Interviewer: The target is ribonuclease T1 from Trichophyton, and these are the two starting sequences.
Target: MKLLSILTFAAAVSAIKCGRNVYSEKQVKDADAAACNHVKSGTHVRRYPHLYKNHEGFFFKGFKGPFYEYPLVKHGIYKGGPPGPDRVIITKGCDRAGEITHTGARLGGFVACSGTT
Starting binder: MTEREREEEILRLAQQFFNLYLEIEDNGSASPAQKRKLKRLAKELKKYGSPYDDIIKDRLEQLA

In silico complex, binder last:
């Protein structure tokens, strides 16, 4: 038997978790890129991206605002419809600031997703 | 009205506001009636001096 179980333990793939939703690095990077393209173009899908004023006070790796939020969804890139609870956050310069979710937050606010870097 | 009663009323109104806001986010748009209700809830909360007033203002601006 090949040591596939050992490779599974040794192959740590960076992923984030927002409530019960798990996203790969590729899913996050693709959502960041979509958000970035919209910010640069001045375009929107429904109401996204839009400014995120960071009332929750997230550190965001020390990046300065302004920040923009864009839906992070399980399948493909957000192109309209219900945004779900999860968001990517970028700076105006398209830096990956973090990932946040309504899931588990009080009063419709946000908490940080696990693994956010 | 006691301070406890004031705090309970603030929480009740705030929860109604944020539940409706999240519903609107899921729907992708707000009806005129929903916008009026959000504005009414925000105005009521402001009368109490709610700690949520800055966040509520931002949410209303995002819908405008």
């Amino acid at each position: 038997m090949k040591l596939l179980s050992i490779l599974t333990f040794a192959a740590a793939v960076s992923a984030i978790k927002c409530g019960r939703n798990v996203y790969s690095e590729k899913q996050v990077k693709d959502a960041d890129a979509a958000a970035c393209n919209h910010v640069k173009s001045g375009t929107h899908v429904r109401r996204y991206p839009h400014l995120y004023k960071n009332h929750e006070g997230f550190f965001f790796k020390g990046f300065k605002g302004p920040f923009y939020e864009y839906p992070l969804v399980k399948h493909g890139i957000y192109k309209g419809g219900p945004p779900g609870p999860d968001r990517v956050i970028i700076t105006k310069g398209c830096d990956r600031a973090g990932e946040i979710t309504h899931t588990g937050a009080r009063l419709g606010g946000f908490v940080a997703c696990s693994g956010t870097t | 009205m006691t301070e406890r009663e004031r705090e309970e009323e603030i929480l009740r109104l705030a929860q109604q506001f944020f539940n409706l806001y999240l519903e609107i986010e899921d729907n992708g748009s707000a009806s005129p009636a929903q916008k009026r209700k959000l504005k009414r809830l925000a105005k009521e909360l402001k009368k109490y001096g709610s700690p949520y007033d800055d966040i509520i203002k931002d949410r209303l601006e995002q819908l405008a």
The structures here, and every statement about how well something binds, are computed, not measured. The first round is L22V+E25D+D26V. True or false: this variant binds the target less tightly than the working design does.

Designer: False; it is predicted to bind more tightly, so it becomes the working design. All three residues sit on the binder's first helix. Val22 keeps Leu22's packing on the target's His102 and Gly108. Asp25 keeps the salt bridge to the target's Arg87 and adds one to Arg47. Asp26 made only glancing contact, whereas Val26 packs on the target's Gly84 and Pro85, and its backbone hydrogen-bonds with Gly84's. An uncharged, greasy side chain probably suits that proline better, though the three changes can't be separated.

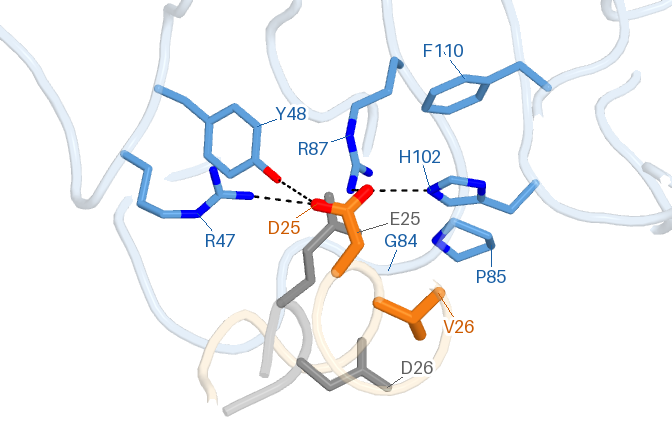
E25D+D26V, with the old side chains in gray, the new ones in orange and target residues including Arg47, Gly84, Pro85 and Arg87 in blue. Throughout, dashed lines are the polar contacts of just the one model drawn; the description keeps to bonds found in a majority of the models.

Interviewer: Next is F18A+Y21E+E61R. What's the likely effect?

Designer: Likely a large loss in binding, so the working design stays. Phe18, on helix 1, packs on the target's Leu107 and Gly108; Tyr21, a turn further on, grazes His102 and Gly108. Glu61, on helix 3, lies near the target's Lys53. With all three replaced, the model finds no dependable placement for the binder, so there are no new contacts to read. One plausible contributor is E61R, which puts a positive charge near a lysine.

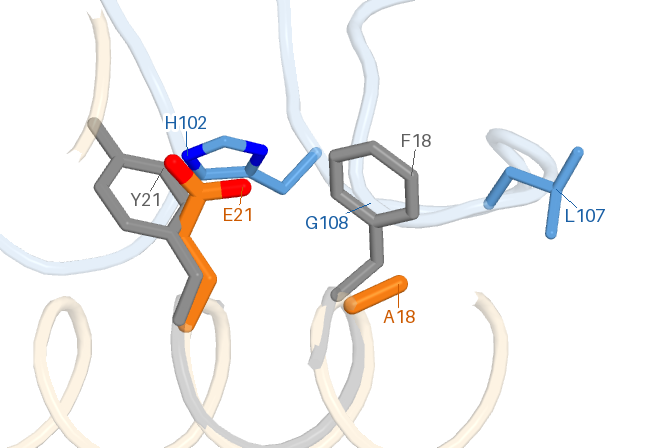
F18A+Y21E, laid onto the earlier design's pose, near the target's His102, Leu107 and Gly108.

Interviewer: The following round is G28A+D58E. Weaker or stronger?

Designer: Much weaker, by prediction, and the working design is unchanged. Gly28 is in the loop after helix 1, brushing the target's Pro83. Asp58, on helix 3, forms a salt bridge with the target's Lys53 and a hydrogen bond with His55. The variant again has no trustworthy pose. Glutamate keeps the charge but is longer, so its reach may not fit here; the alanine could equally be to blame.

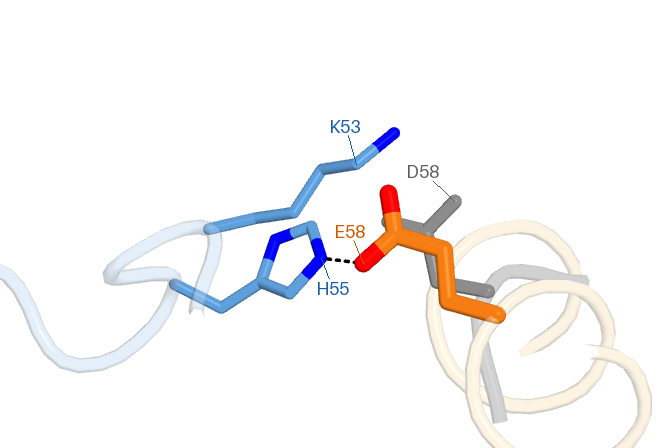
D58E, beside the target's Lys53 and His55.

Interviewer: Now D25S+Y52F+Q62N. If these changes were made, would binding to the target suffer?

Designer: No, it is predicted to hold roughly steady, and the working design is kept. Ser25 gives up Asp25's salt bridges to the target's Arg47 and Arg87, but still hydrogen-bonds to Arg87 and His102. It also removes a negative charge from near the target's Glu69, which may offset part of the loss. In the loop before helix 3, Phe52 packs on Leu107 just as Tyr52 did. Asn62, near the end of helix 3, packs on the target's His50, which Gln62 only grazed.

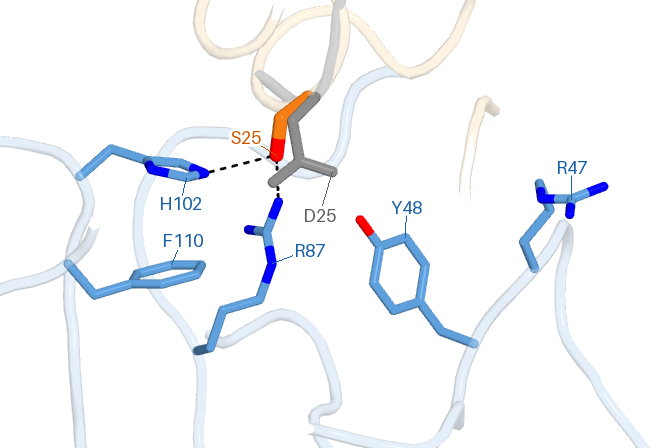
D25S, with the target's Arg47, Tyr48, Arg87, His102 and Phe110.

Interviewer: The next change is V26Y+Q62D. In which direction does it shift affinity for the target?

Designer: Sharply downward, by prediction; the working design stands. Val26 packs neatly on the target's Gly84 and Pro85, while Gln62 has only light contact with Arg47, His50 and Leu51. With both replaced, the predicted complex is no longer reliable. Tyrosine is much bulkier than valine, so crowding at position 26 is a reasonable suspicion, but Q62D changed at the same time.

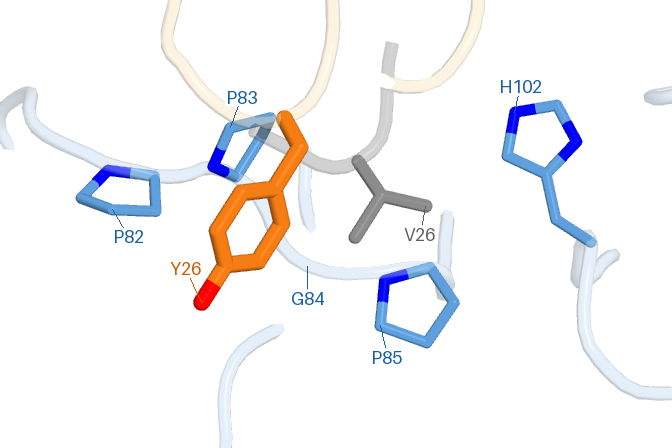
V26Y, near the target's Pro82, Pro83, Gly84, Pro85 and His102.

Interviewer: Then Y21F+Q62N. True or false: it binds less tightly than the working design.

Designer: False; tighter binding is predicted, and this variant becomes the working design. Phe21 touches the target's His102 and Gly108 as lightly as Tyr21 did. At position 62, the binder's backbone now hydrogen-bonds to the target's Arg47, while Asp25 loses its salt bridge to that same arginine. That is a trade more than a clear gain, so the contacts only partly account for the improvement.

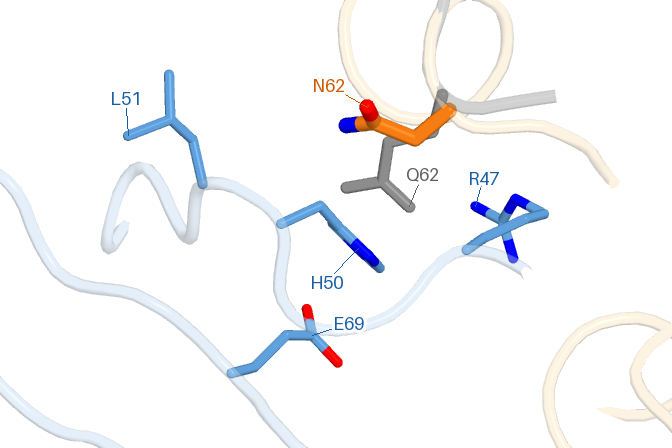
Q62N, with the target's Arg47, His50, Leu51 and Glu69.

Interviewer: What's the likely effect of F18Y+N27Y?

Designer: Likely a loss in binding, so neither change is carried forward. Tyr18 packs on the target's Leu107 and Gly108, as Phe18 did. Tyr27, at the end of helix 1, skims Pro82 and Pro83, as Asn27 did. The contacts look the same before and after, and they don't explain the drop.

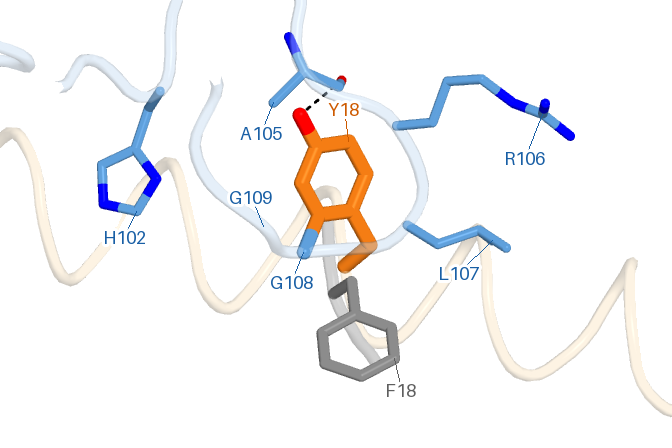
F18Y, near target residues including His102, Leu107 and Gly108.

Interviewer: Position 18 again, this time F18G+I55V. Is the binder weaker or stronger?

Designer: Stronger, by prediction, and it becomes the working design. That is surprising at position 18, where glycine has no side chain and leaves only slight contact with the target's Leu107 and Gly108. On helix 3, Val55 is a little smaller than Ile55 but still packs on the target's His55. Nothing in the contacts explains the gain, and the two changes can't be told apart.

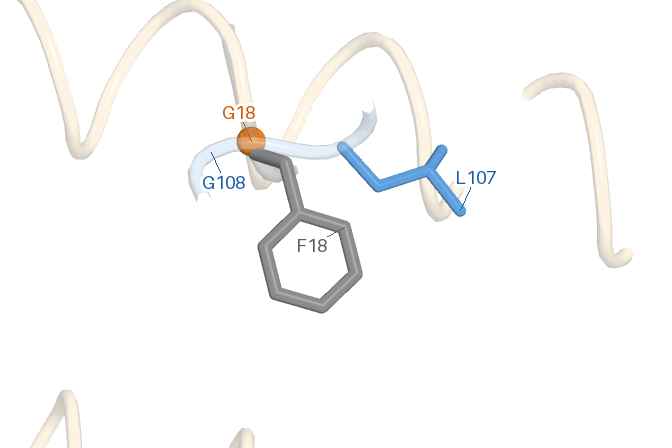
F18G, beside the target's Leu107 and Gly108.

Interviewer: Next, A14G+V55P. Would binding suffer?

Designer: Yes, it is expected to suffer, so the working design remains. Gly14 grazes the target's Leu107 as Ala14 did, and Pro55 still packs on His55. The likelier problem is inside the binder: glycine and proline both tend to weaken helices, and each of these positions is in one.

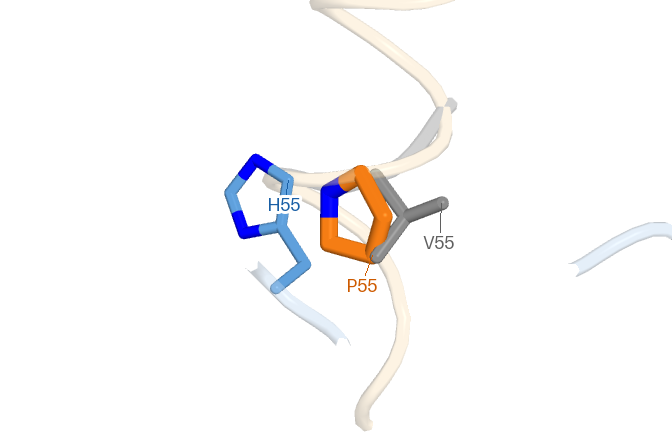
V55P, against the target's His55.

Interviewer: And G28D+L63D, in which direction does that move affinity?

Designer: Strongly downward, by prediction, and the working design is kept. Yet Asp28 gains salt bridges to the target's Arg46 and Arg47 and packs on Pro83. Asp63, near the binder's tail, touches Arg47 as faintly as Leu63 did. Meanwhile Asp25 loses its backbone hydrogen bond to Arg87 and its packing on His102. Perhaps the new charge pairs come at the expense of that better-placed residue.

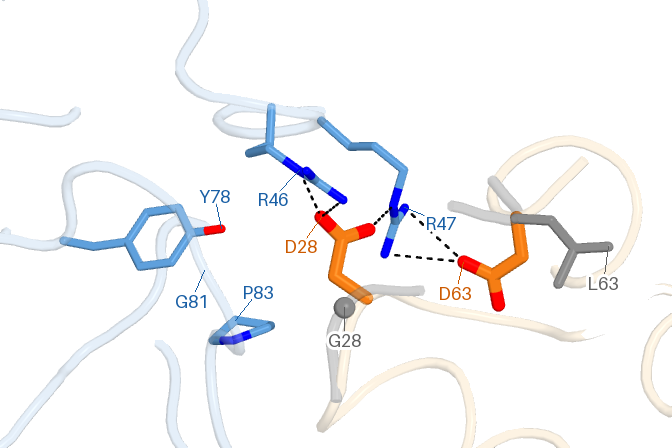
G28D+L63D, with the target's Arg46, Arg47, Tyr78, Gly81 and Pro83.

Interviewer: Now N27A+K37R+D54E. True or false: this binds less tightly.

Designer: False; binding is predicted to be roughly equal, and the working design stays. Ala27 skims the target's Pro82 and Pro83 just as Asn27 did. Position 37, on helix 2, has no lasting contact with the target either way. Glu54, at the start of helix 3, brushes His55 as Asp54 did. With so little at stake in these contacts, a flat result is unsurprising.

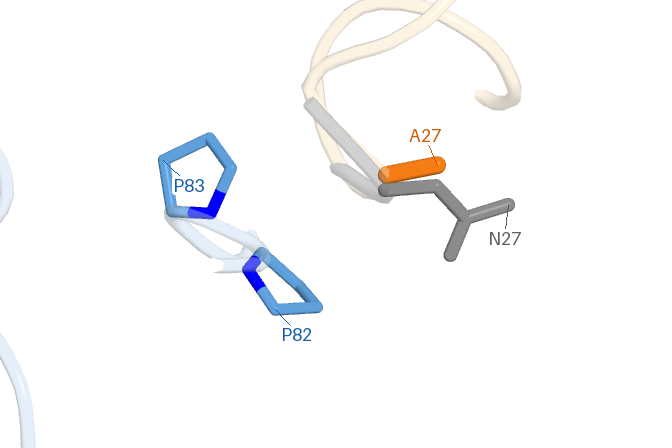
N27A, near the target's Pro82 and Pro83, in the variant that also carries K37R and D54E.

Interviewer: What's the likely effect of N27A+A64Q?

Designer: Likely no real change, so the working design is retained. Ala27 again has only marginal contact with the target's two prolines. Gln64, at the binder's very end, touches Arg47 no more than Ala64 did. Neither side chain seems to carry much of the interface.

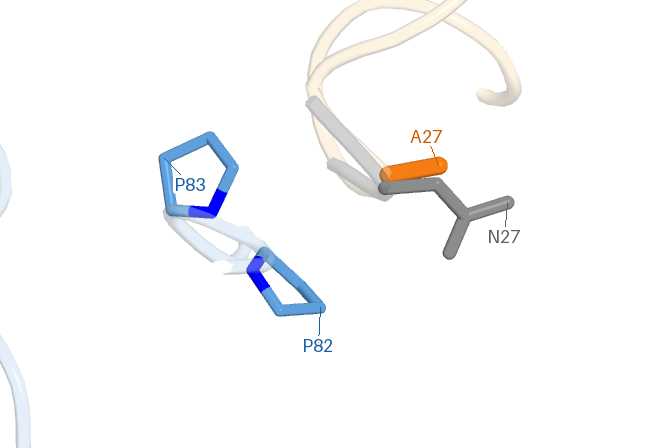
N27A, near the target's Pro82 and Pro83, in the variant that also carries A64Q.

Interviewer: Then R59F+A64Q. Weaker or stronger?

Designer: Much weaker, by prediction, and the working design is unchanged. Arg59, on helix 3, forms a salt bridge with the target's Glu56, and its side chain hydrogen-bonds to the backbone of Gly108. Phe59 only packs on Gly108. Since A64Q made little difference alongside N27A, suspicion falls on losing arginine's charge, which phenylalanine cannot replace.

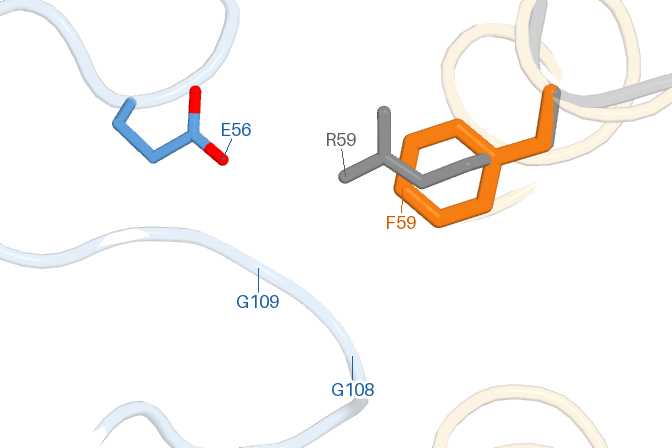
R59F, with the target's Glu56, Gly108 and Gly109.

Interviewer: If N27A+K43R+D54E were made, would binding suffer?

Designer: No, it is predicted to hold steady, and the working design stays. Positions 27 and 54 keep their faint contacts with the target, and position 43, on helix 2, has no steady contact before or after. Arg59 picks up a hydrogen bond to the backbone of the target's Leu107, without a visible benefit overall.

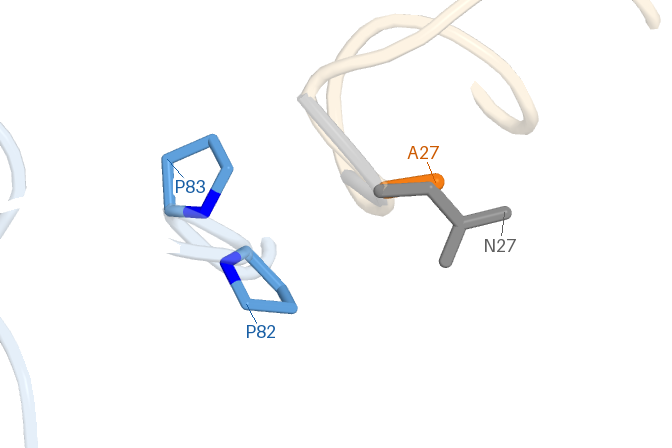
N27A, near the target's Pro82 and Pro83, in the variant that also carries K43R and D54E.

Interviewer: Next is G18I+V22N. Which way does affinity go?

Designer: Far downward, by prediction, so the working design holds. Ile18 still makes only light contact, now reaching the target's Gly109 as well. Asn22 gains a hydrogen bond to His102 but no longer packs on Gly108. A polar side chain is probably a poor substitute for valine on this surface, though the isoleucine may share the blame.

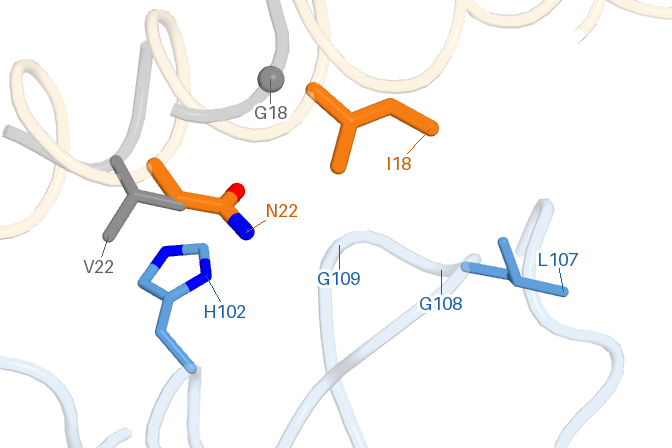
G18I+V22N, near the target's His102, Leu107, Gly108 and Gly109.

Interviewer: And A14G+Q15A+G28A. True or false: it binds less tightly than the working design.

Designer: True; much weaker binding is predicted, and the working design is kept. Gln15, on helix 1, packs on the target's Leu107, and alanine offers far less side chain for that. Ala14 and Gly28 make only light contacts. The model can't place this variant reliably, so the damage can't be assigned to any one change.

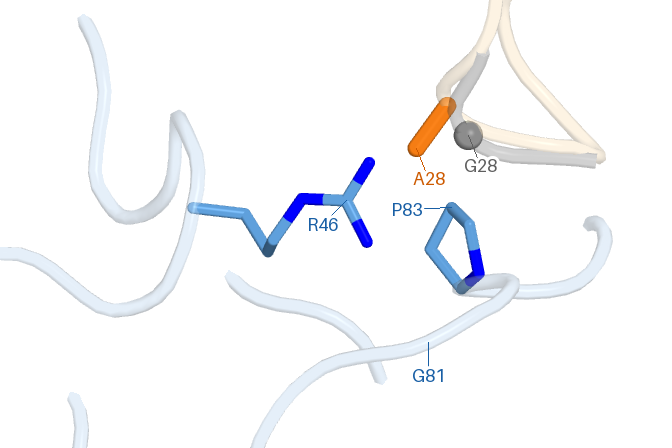
G28A, near the target's Arg46, Gly81 and Pro83.

Interviewer: Which design comes out best overall?

Designer: The one from the F18G+I55V round, which also carries L22V, E25D, D26V, Y21F and Q62N. It is predicted to bind far better than the starting binder.
Best design: MTEREREEEILRLAQQFGNLFVEIDVNGSASPAQKRKLKRLAKELKKYGSPYDDVIKDRLENLA

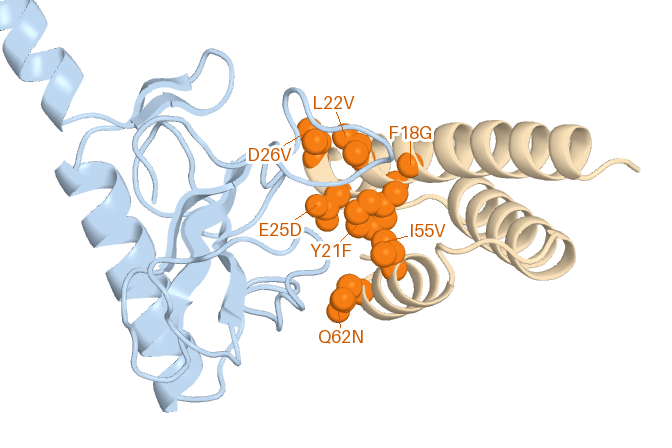
The whole complex, with the target in pale blue, the binder in pale orange and the side chains that differ from the start as orange spheres.

Interviewer: So what does this target want from a binder?

Designer: The predictions favor a small, greasy side chain at binder positions 22 and 26, against the target's His102 and Gly108 and its Gly84 and Pro85. Asparagine at 22 and tyrosine at 26 both appear in much weaker variants. Position 25 needs a polar partner for Arg87 and His102; aspartate serves, and serine looks comparable.

On helix 3, the predictions favor keeping Asp58 for Lys53 and His55, and Arg59 for Glu56. Valine suits position 55, where proline is best avoided. Asn62 sits in the best design, while Gln15 and an aromatic residue at 52 cover Leu107.

Gly28 is best left alone: alanine twice and aspartate once came with large predicted losses, though always in company. Position 18 does not need its large side chain, at least alongside Val55. Positions 27, 37, 43, 54 and 64 tolerate the mild swaps tried, so they offer freedom but little predicted gain. Above all, a new contact is not automatically a benefit: Asp28 gained salt bridges, and its variant was still predicted to bind far worse.